How can a small helical protein grip a surface where greasy side chains lie among charged ones? That is the problem posed by this site on an anti-sigma factor antagonist from Eubacteriales, where leucine, methionine, phenylalanine and valine sit beside arginine, lysine and aspartate.

Target sequence: MNILKVKDKDCMTIALEGRLDTVTAPEMVETVKELDCKELVVDLEKLEYISSAGLRALLVCKKAADQCGASFCVKNPTQPVFEVMRMSGFDKVLTIQRD

Starting binder, a 74-residue minibinder: MSPREAERARREIAARNQELGDRMQREPRSPETARGIAASIARGRRLVRDAPMPQEMAEIMRVLLDYFEDVLNQ

Co-folded model of the target and the binder:
């Protein structure tokens, strides 16, 4: 899994490529350990797969943003990842932006 | 259980998870509302346990319920 962090002013973008699962989730969680921003964006455009452990990691990122007063959103999940979120109800808990 | 029954159960539980998230944002904090939300989380866990859905989807729904419980106990 590849993780790219880009900070522009007060906006932190974390872009993921590949799979977010039990093996890779700890690396994602580490990226938000010392979060200091006003906006956190998790870009899923290149994420091909997400497991329950991956979704838990997204919620950890959301909690980290809440704790530092930052807004949180997930951008452009791929169709299979988005369907998992819709089918489980995650789409009402996470702010998702598409297109 | 048939694929139709499994899909109906999945839709019902997903809708409950969505409503629970909305309720936690909408309702003021008090011991009474916290107890009501906790009871709803417990009911959701029983529904996920008993519903005929794929194990991975059940795990995902449990992740949401775990999250709601964590938020409630902050």
């Amino acid at each position: 899994m590849n993780i790219l962090k880009v900070k522009d002013k007060d906006c932190m973008t974390i872009a993921l490529e590949g799979r977010l699962d039990t093996v890779t989730a700890p690396e994602m969680v580490e990226t938000v350990k010392e979060l200091d921003c006003k906006e956190l964006v998790v870009d899923l455009e290149k994420l091909e797969y997400i497991s329950s452990a991956g979704l838990r990691a997204l919620l950890v990122c959301k909690k980290a943003a809440d704790q530092c007063g930052a807004s949180f959103c997930v951008k452009n999940p791929t169709q299979p990842v988005f369907e998992v979120m819709r089918m489980s109800g995650f789409d009402k808990v996470l702010t998702i932006q598409r297109d | 259980m048939s694929p139709r029954e499994a899909e109906r159960a999945r839709r019902e539980i997903a809708a409950r998870n969505q409503e629970l998230g909305d309720r936690m944002q909408r309702e003021p904090r008090s011991p009474e509302t916290a107890r009501g939300i906790a009871a709803s989380i417990a009911r959701g866990r029983r529904l996920v346990r008993d519903a005929p859905m794929p194990q991975e989807m059940a795990e995902i729904m449990r992740v949401l319920l775990d999250y709601f419980e964590d938020v409630l106990n902050q």

All structures and binding outcomes here come from computation, not from measurement. Every change is made in the binder, and each variant is compared with the parent sequence, the best design up to that point.

## Variant 1

Problem: What follows from changing arginine 10 to glutamine, asparagine 17 to leucine, glycine 21 to alanine and alanine 51 to glycine? Arg10 hydrogen-bonds to the target's Met87 backbone, Asn17 grazes its Ser88, and the others make no lasting contact.

Solution: Predicted affinity is higher, and this becomes the parent sequence. Gln10, Leu17 and Ala21 only brush the target. Leucine and alanine may stabilize helix 1, but no single change can be credited.

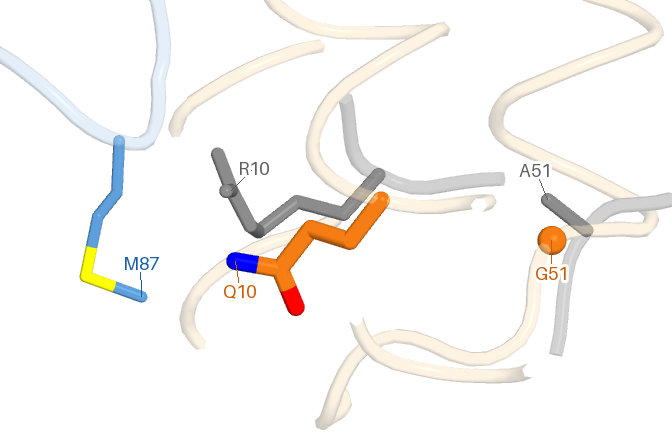
Arginine 10 to glutamine and alanine 51 to glycine, with old side chains gray, new ones orange and the target's Met87 blue. In every panel, a dashed line is a polar contact in that particular model; only those that persist from model to model count as bonds in the text.

## Variant 2

Problem: Does changing glycine 36 to aspartate matter, in helix 2 and away from the target?

Solution: The variant is predicted to bind better and is carried forward. Asp36 touches no target residue, so the effect is probably indirect. The binder's Glu7 gains a salt bridge to the target's Arg86 and Gln10 bonds to the target's Ser88 backbone, while Gln18 loses its bond to the target's Asp91.

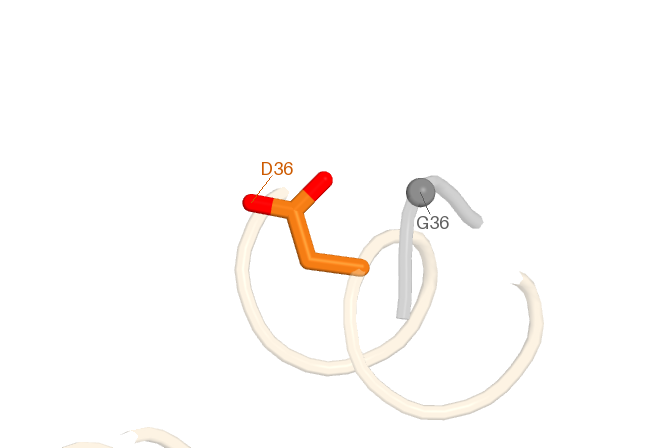
Glycine 36 to aspartate, with no target residue near enough to draw.

## Variant 3

Problem: Gln10 hydrogen-bonds to the target's Ser88 backbone. What if glutamine 10 goes back to arginine?

Solution: Predicted affinity is much lower. Arg10 finds no stable partner, and the binder's Glu7 and Arg11 lose their bonds to the target's Arg86. In this sequence, arginine seems to unseat the start of helix 1.

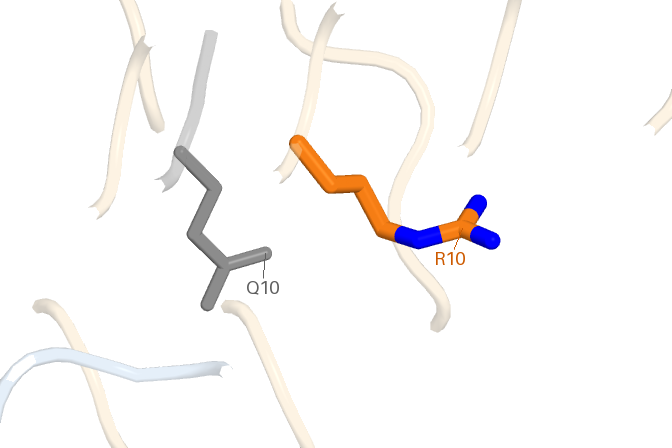
Glutamine 10 to arginine, with the old binder laid onto the new pose and no target residue within drawing range.

## Variant 4

Problem: How does the binder take glutamine 18 to methionine, methionine 57 to alanine, leucine 64 to phenylalanine and tyrosine 67 to glutamate? On the target, Gln18 touches Val93, Met57 meets Met87 and Ser88, Leu64 meets Phe90 and Val93, and Tyr67 covers Leu59.

Solution: It is predicted to bind far worse, with no reliable placement on the target. Shrinking, enlarging and charging nonpolar contacts all at once plausibly spoils the fit.

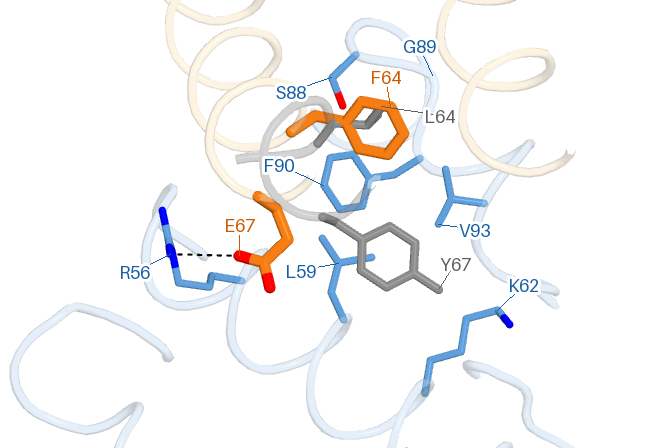
Leucine 64 to phenylalanine and tyrosine 67 to glutamate, near the target's Leu59, Phe90 and Val93.

## Variant 5

Problem: What comes of glutamate 7 to lysine, methionine 57 to isoleucine, glutamate 59 to glutamine and valine 63 to glutamate? On the target, Glu7 pairs with Arg86, Met57 touches Met87 and Ser88, Glu59 skims Ser52, and Val63 meets Ser52 and Arg56.

Solution: Predicted affinity is far lower, although Glu63 forms a salt bridge with the target's Arg56 and Gln59 settles against its Ser52. Ile57 keeps only the target's Met87, and Lys7 loses contact. Placing a positive charge near that Arg86 may contribute.

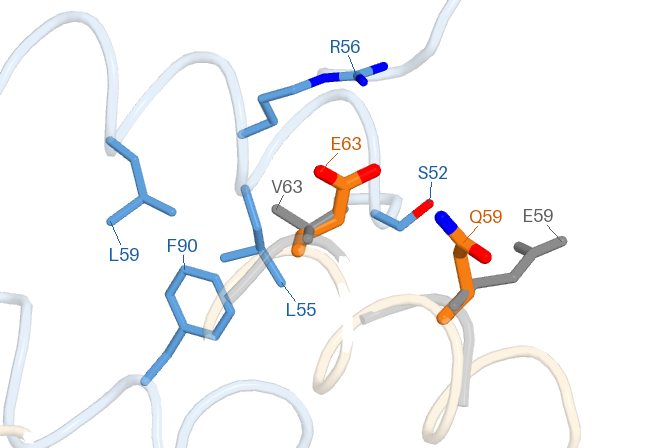
Valine 63 to glutamate and glutamate 59 to glutamine, beside the target's Ser52 and Arg56.

## Variant 6

Problem: Can helix 3 accept glutamate 56 to methionine, valine 63 to alanine, leucine 64 to glutamate and phenylalanine 68 to leucine? On the target, Glu56 brushes Tyr49 and Ile50, Val63 meets Ser52 and Arg56, Leu64 touches Phe90, and both Leu64 and Phe68 reach Val93.

Solution: The variant is predicted to bind much worse, and its position is uncertain. One suspect is Glu64, since burying a charge against nonpolar residues is costly.

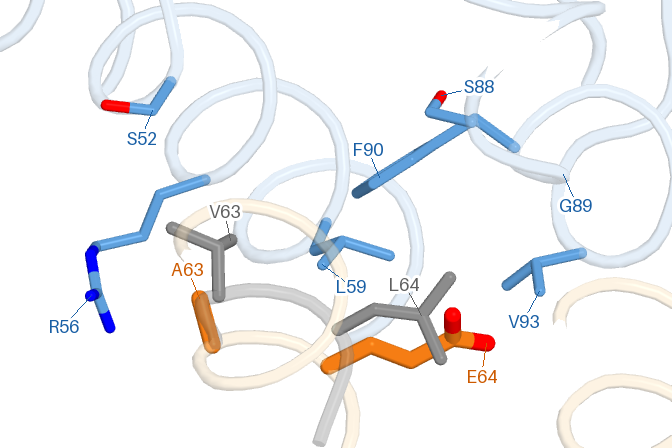
Leucine 64 to glutamate and valine 63 to alanine, laid onto the earlier design's pose near the target's Arg56, Phe90 and Val93.

## Variant 7

Problem: Pro54 lies in a loop, clear of the target. What does proline 54 to threonine do?

Solution: Predicted affinity is lower. Thr54 makes no contact either, but the binder's Glu7 loses the target's Arg86 and Met87. A looser loop might alter how the helices sit.

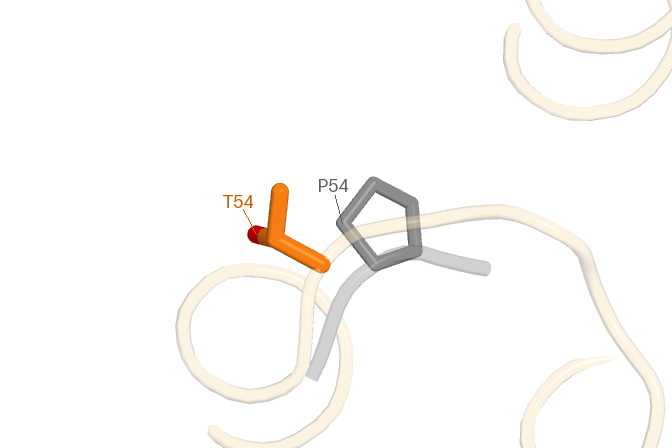
Proline 54 to threonine, with no target residue close enough to show.

## Variant 8

Problem: Ile60 nestles among the target's Ser52, Leu55, Ser88 and Phe90. What is the effect of isoleucine 60 to valine?

Solution: The binder is predicted to bind worse. Val60 reaches the same residues but, being a carbon smaller, probably fills the space less snugly.

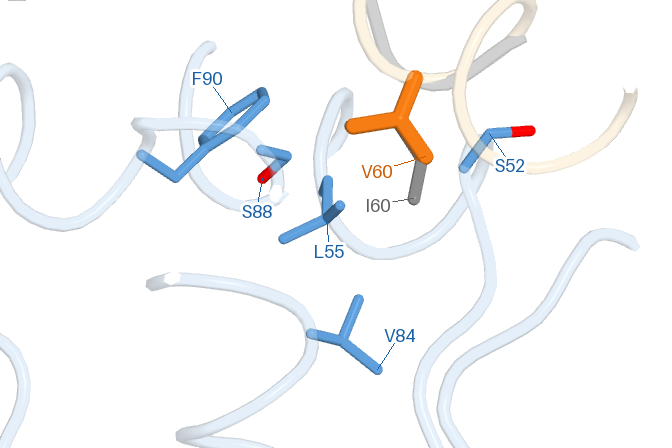
Isoleucine 60 to valine, among the target's Ser52, Leu55, Ser88 and Phe90.

## Variant 9

Problem: Arg11 bonds to the target's Arg86 backbone and pairs with its Asp91, while lying near the positive charges of its Arg86 and Lys92. How does arginine 11 to glutamate fare?

Solution: Predicted affinity is lower. Glu11 gains a salt bridge to the target's Arg86 but gives up the backbone bond and the Asp91 pairing, which apparently count for more than relieving the repulsion.

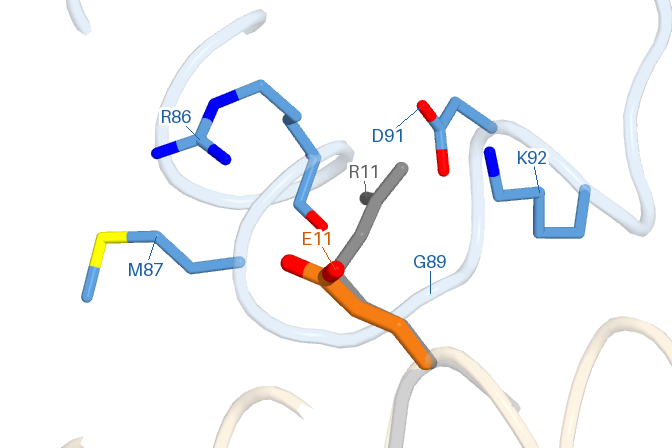
Arginine 11 to glutamate, near the target's Arg86, Asp91 and Lys92.

## Variant 10

Problem: What happens when glutamine 10 to arginine and proline 54 to threonine join serine 30 to aspartate and threonine 33 to isoleucine? Only Gln10 touches the target, at Ser88.

Solution: This combination is predicted to bind better and becomes the parent sequence. Arg10 bonds to the target's Met87 backbone, and the binder's Ala14 gains contact with the target's Lys92. The other new residues stay off the interface. Arg10 and Thr54 each lowered predicted affinity alone, so their effects appear to depend on context, in a way the contacts do not explain.

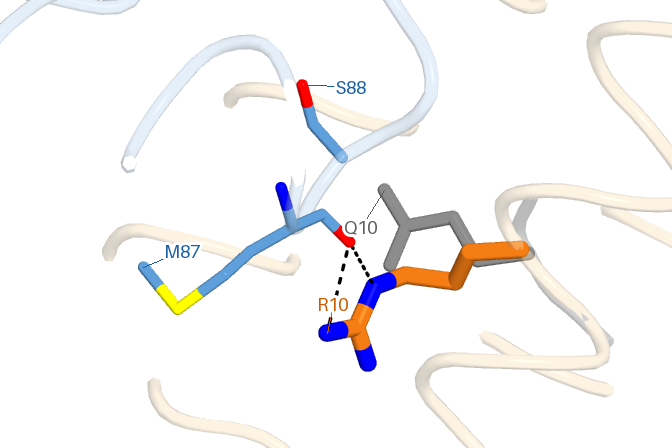
Glutamine 10 to arginine, beside the target's Met87 and Ser88.

## Variant 11

Problem: Glu59 just grazes the target's Ser52. Does glutamate 59 to glutamine make a difference?

Solution: Predicted affinity is essentially unchanged, and the parent sequence stays. Gln59 rests against that serine more fully, while the binder's Leu64 loses the target's Val93. The charge at position 59 seems dispensable.

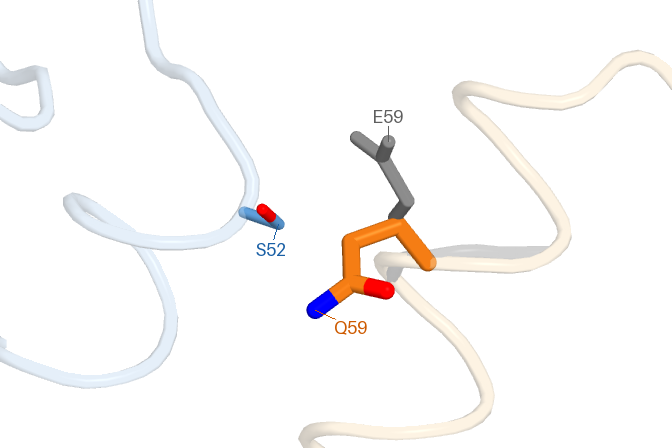
Glutamate 59 to glutamine, next to the target's Ser52.

## Variant 12

Problem: What about arginine 11 to tyrosine, glutamine 18 to phenylalanine, glutamate 56 to valine and leucine 64 to tyrosine? On the target, Arg11 holds Arg86 and Asp91, Gln18 meets Lys92 and Val93, Glu56 skims Tyr49 and Ile50, and Leu64 touches Phe90 and Val93.

Solution: Predicted affinity is far lower, and no dependable arrangement emerges. The aromatic rings may crowd the interface, and tyrosine cannot replace arginine's salt bridge.

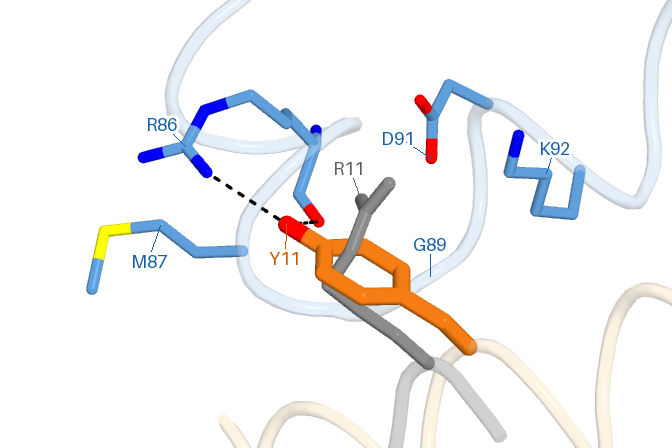
Arginine 11 to tyrosine, near the target's Arg86, Asp91 and Lys92.

## Variant 13

Problem: What results from arginine 11 to glycine, glutamine 18 to asparagine, glutamate 56 to aspartate and isoleucine 60 to glutamine? The first three touch the target as just described, and Ile60 meets its Ser52, Leu55 and Phe90.

Solution: The variant is predicted to bind far worse. The shortened residues all lose contact, Gln60 loses the target's Phe90, and the binder shifts, bringing its Arg43 to the target's Arg86. Lost reach and a polar group at position 60 could both contribute.

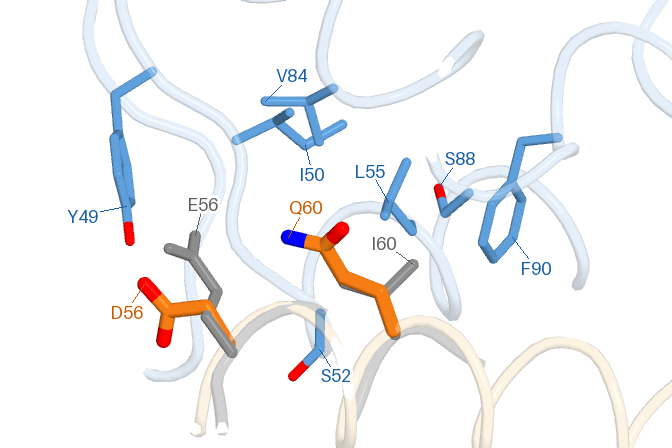
Isoleucine 60 to glutamine and glutamate 56 to aspartate, with the target's Tyr49, Ser52, Leu55 and Phe90.

## Variant 14

Problem: What does isoleucine 60 to histidine do alone, against the target's Ser52, Leu55 and Phe90?

Solution: Predicted affinity is much lower. Like glutamine, His60 loses the target's Phe90, and the binder moves, breaking the bonds its Glu7 and Arg10 made. This spot appears to need a nonpolar side chain.

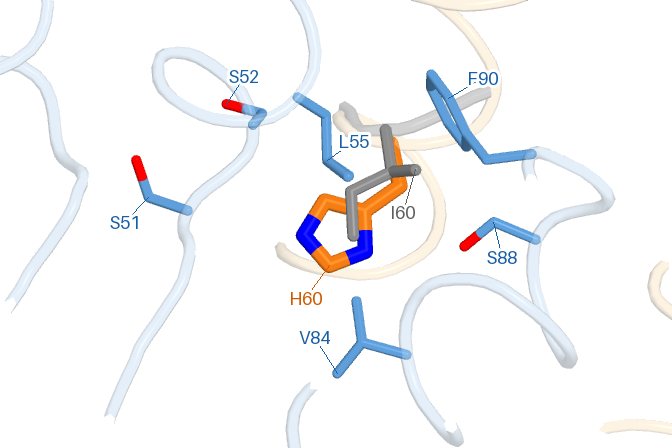
Isoleucine 60 to histidine, among the target's Ser52, Leu55 and Phe90.

## Variant 15

Problem: How do glutamate 7 to aspartate, glutamate 56 to isoleucine, valine 63 to leucine and aspartate 66 to threonine work together? On the target, Glu7 holds Arg86 and Met87, Glu56 brushes Tyr49 and Ile50, Val63 meets Ser52 and Arg56, and Asp66 grazes Arg56.

Solution: The binder is predicted to bind much worse. Leu63 keeps valine's partners, but the others lose contact. Asp7 retains the charge yet may be too short for the salt bridge.

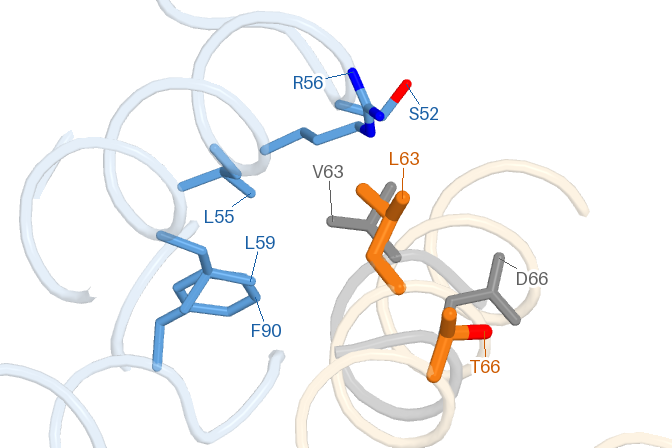
Valine 63 to leucine and aspartate 66 to threonine, near the target's Ser52 and Arg56.

## Variant 16

Problem: What is the effect of arginine 11 to lysine, alanine 15 to phenylalanine, glutamate 56 to leucine and glutamate 59 to alanine? On the target, Arg11 holds Arg86 and Asp91, Ala15 touches Lys92, and the glutamates skim Tyr49, Ile50 and Ser52.

Solution: Predicted affinity is lower. Phe15 and Ala59 add no new partners, and Leu56 loses contact. Lys11 remains near the target's positive Arg86 without the backbone bond or the Asp91 pairing, suggesting that charge alone cannot replace arginine's branched tip.

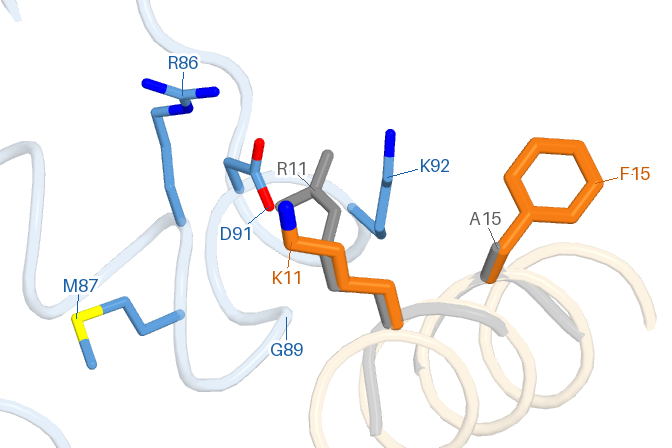
Arginine 11 to lysine and alanine 15 to phenylalanine, near the target's Arg86, Asp91 and Lys92.

## What the target asks of a binder

Variant 10 is the best design overall, predicted to bind far better than the start, with a confidently modelled interface. It keeps Leu17, Ala21, Asp30, Ile33, Asp36, Gly51 and Thr54, with Arg10 restored. These changes lie outside the main contacts, so they probably act through the binder's shape.

Final sequence: MSPREAERARREIAARLQELADRMQREPRDPEIARDIAASIARGRRLVRDGPMTQEMAEIMRVLLDYFEDVLNQ

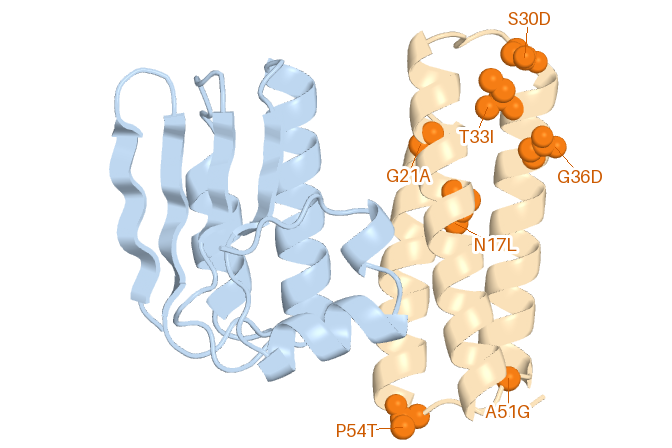
The final complex, with the target pale blue, the binder pale orange and side chains that differ from the start as orange spheres.

On helix 3, the predictions favor nonpolar side chains, most clearly isoleucine at 60 against the target's Leu55 and Phe90. Around it, Met57 covers the target's Met87, Val63 its Ser52 and Arg56, Leu64 its Phe90 and Val93, Tyr67 its Leu59, and Phe68 its Val93, though these were changed only in groups.

On helix 1, they favor long charged residues: glutamate at 7 for the target's Arg86, and arginine at 11 for that residue's backbone and the target's Asp91. Arginine at 10 can bond to the target's Met87 backbone, depending on the surrounding sequence. Ala14, Ala15 and Gln18 lie against the target's Lys92.

The predictions argue against smaller or polar residues at 60, against replacing Arg11 and, less certainly, against charged or aromatic residues at 64 and shortening or reversing the charge at 7. A new salt bridge does not ensure higher predicted affinity when established contacts are lost with it.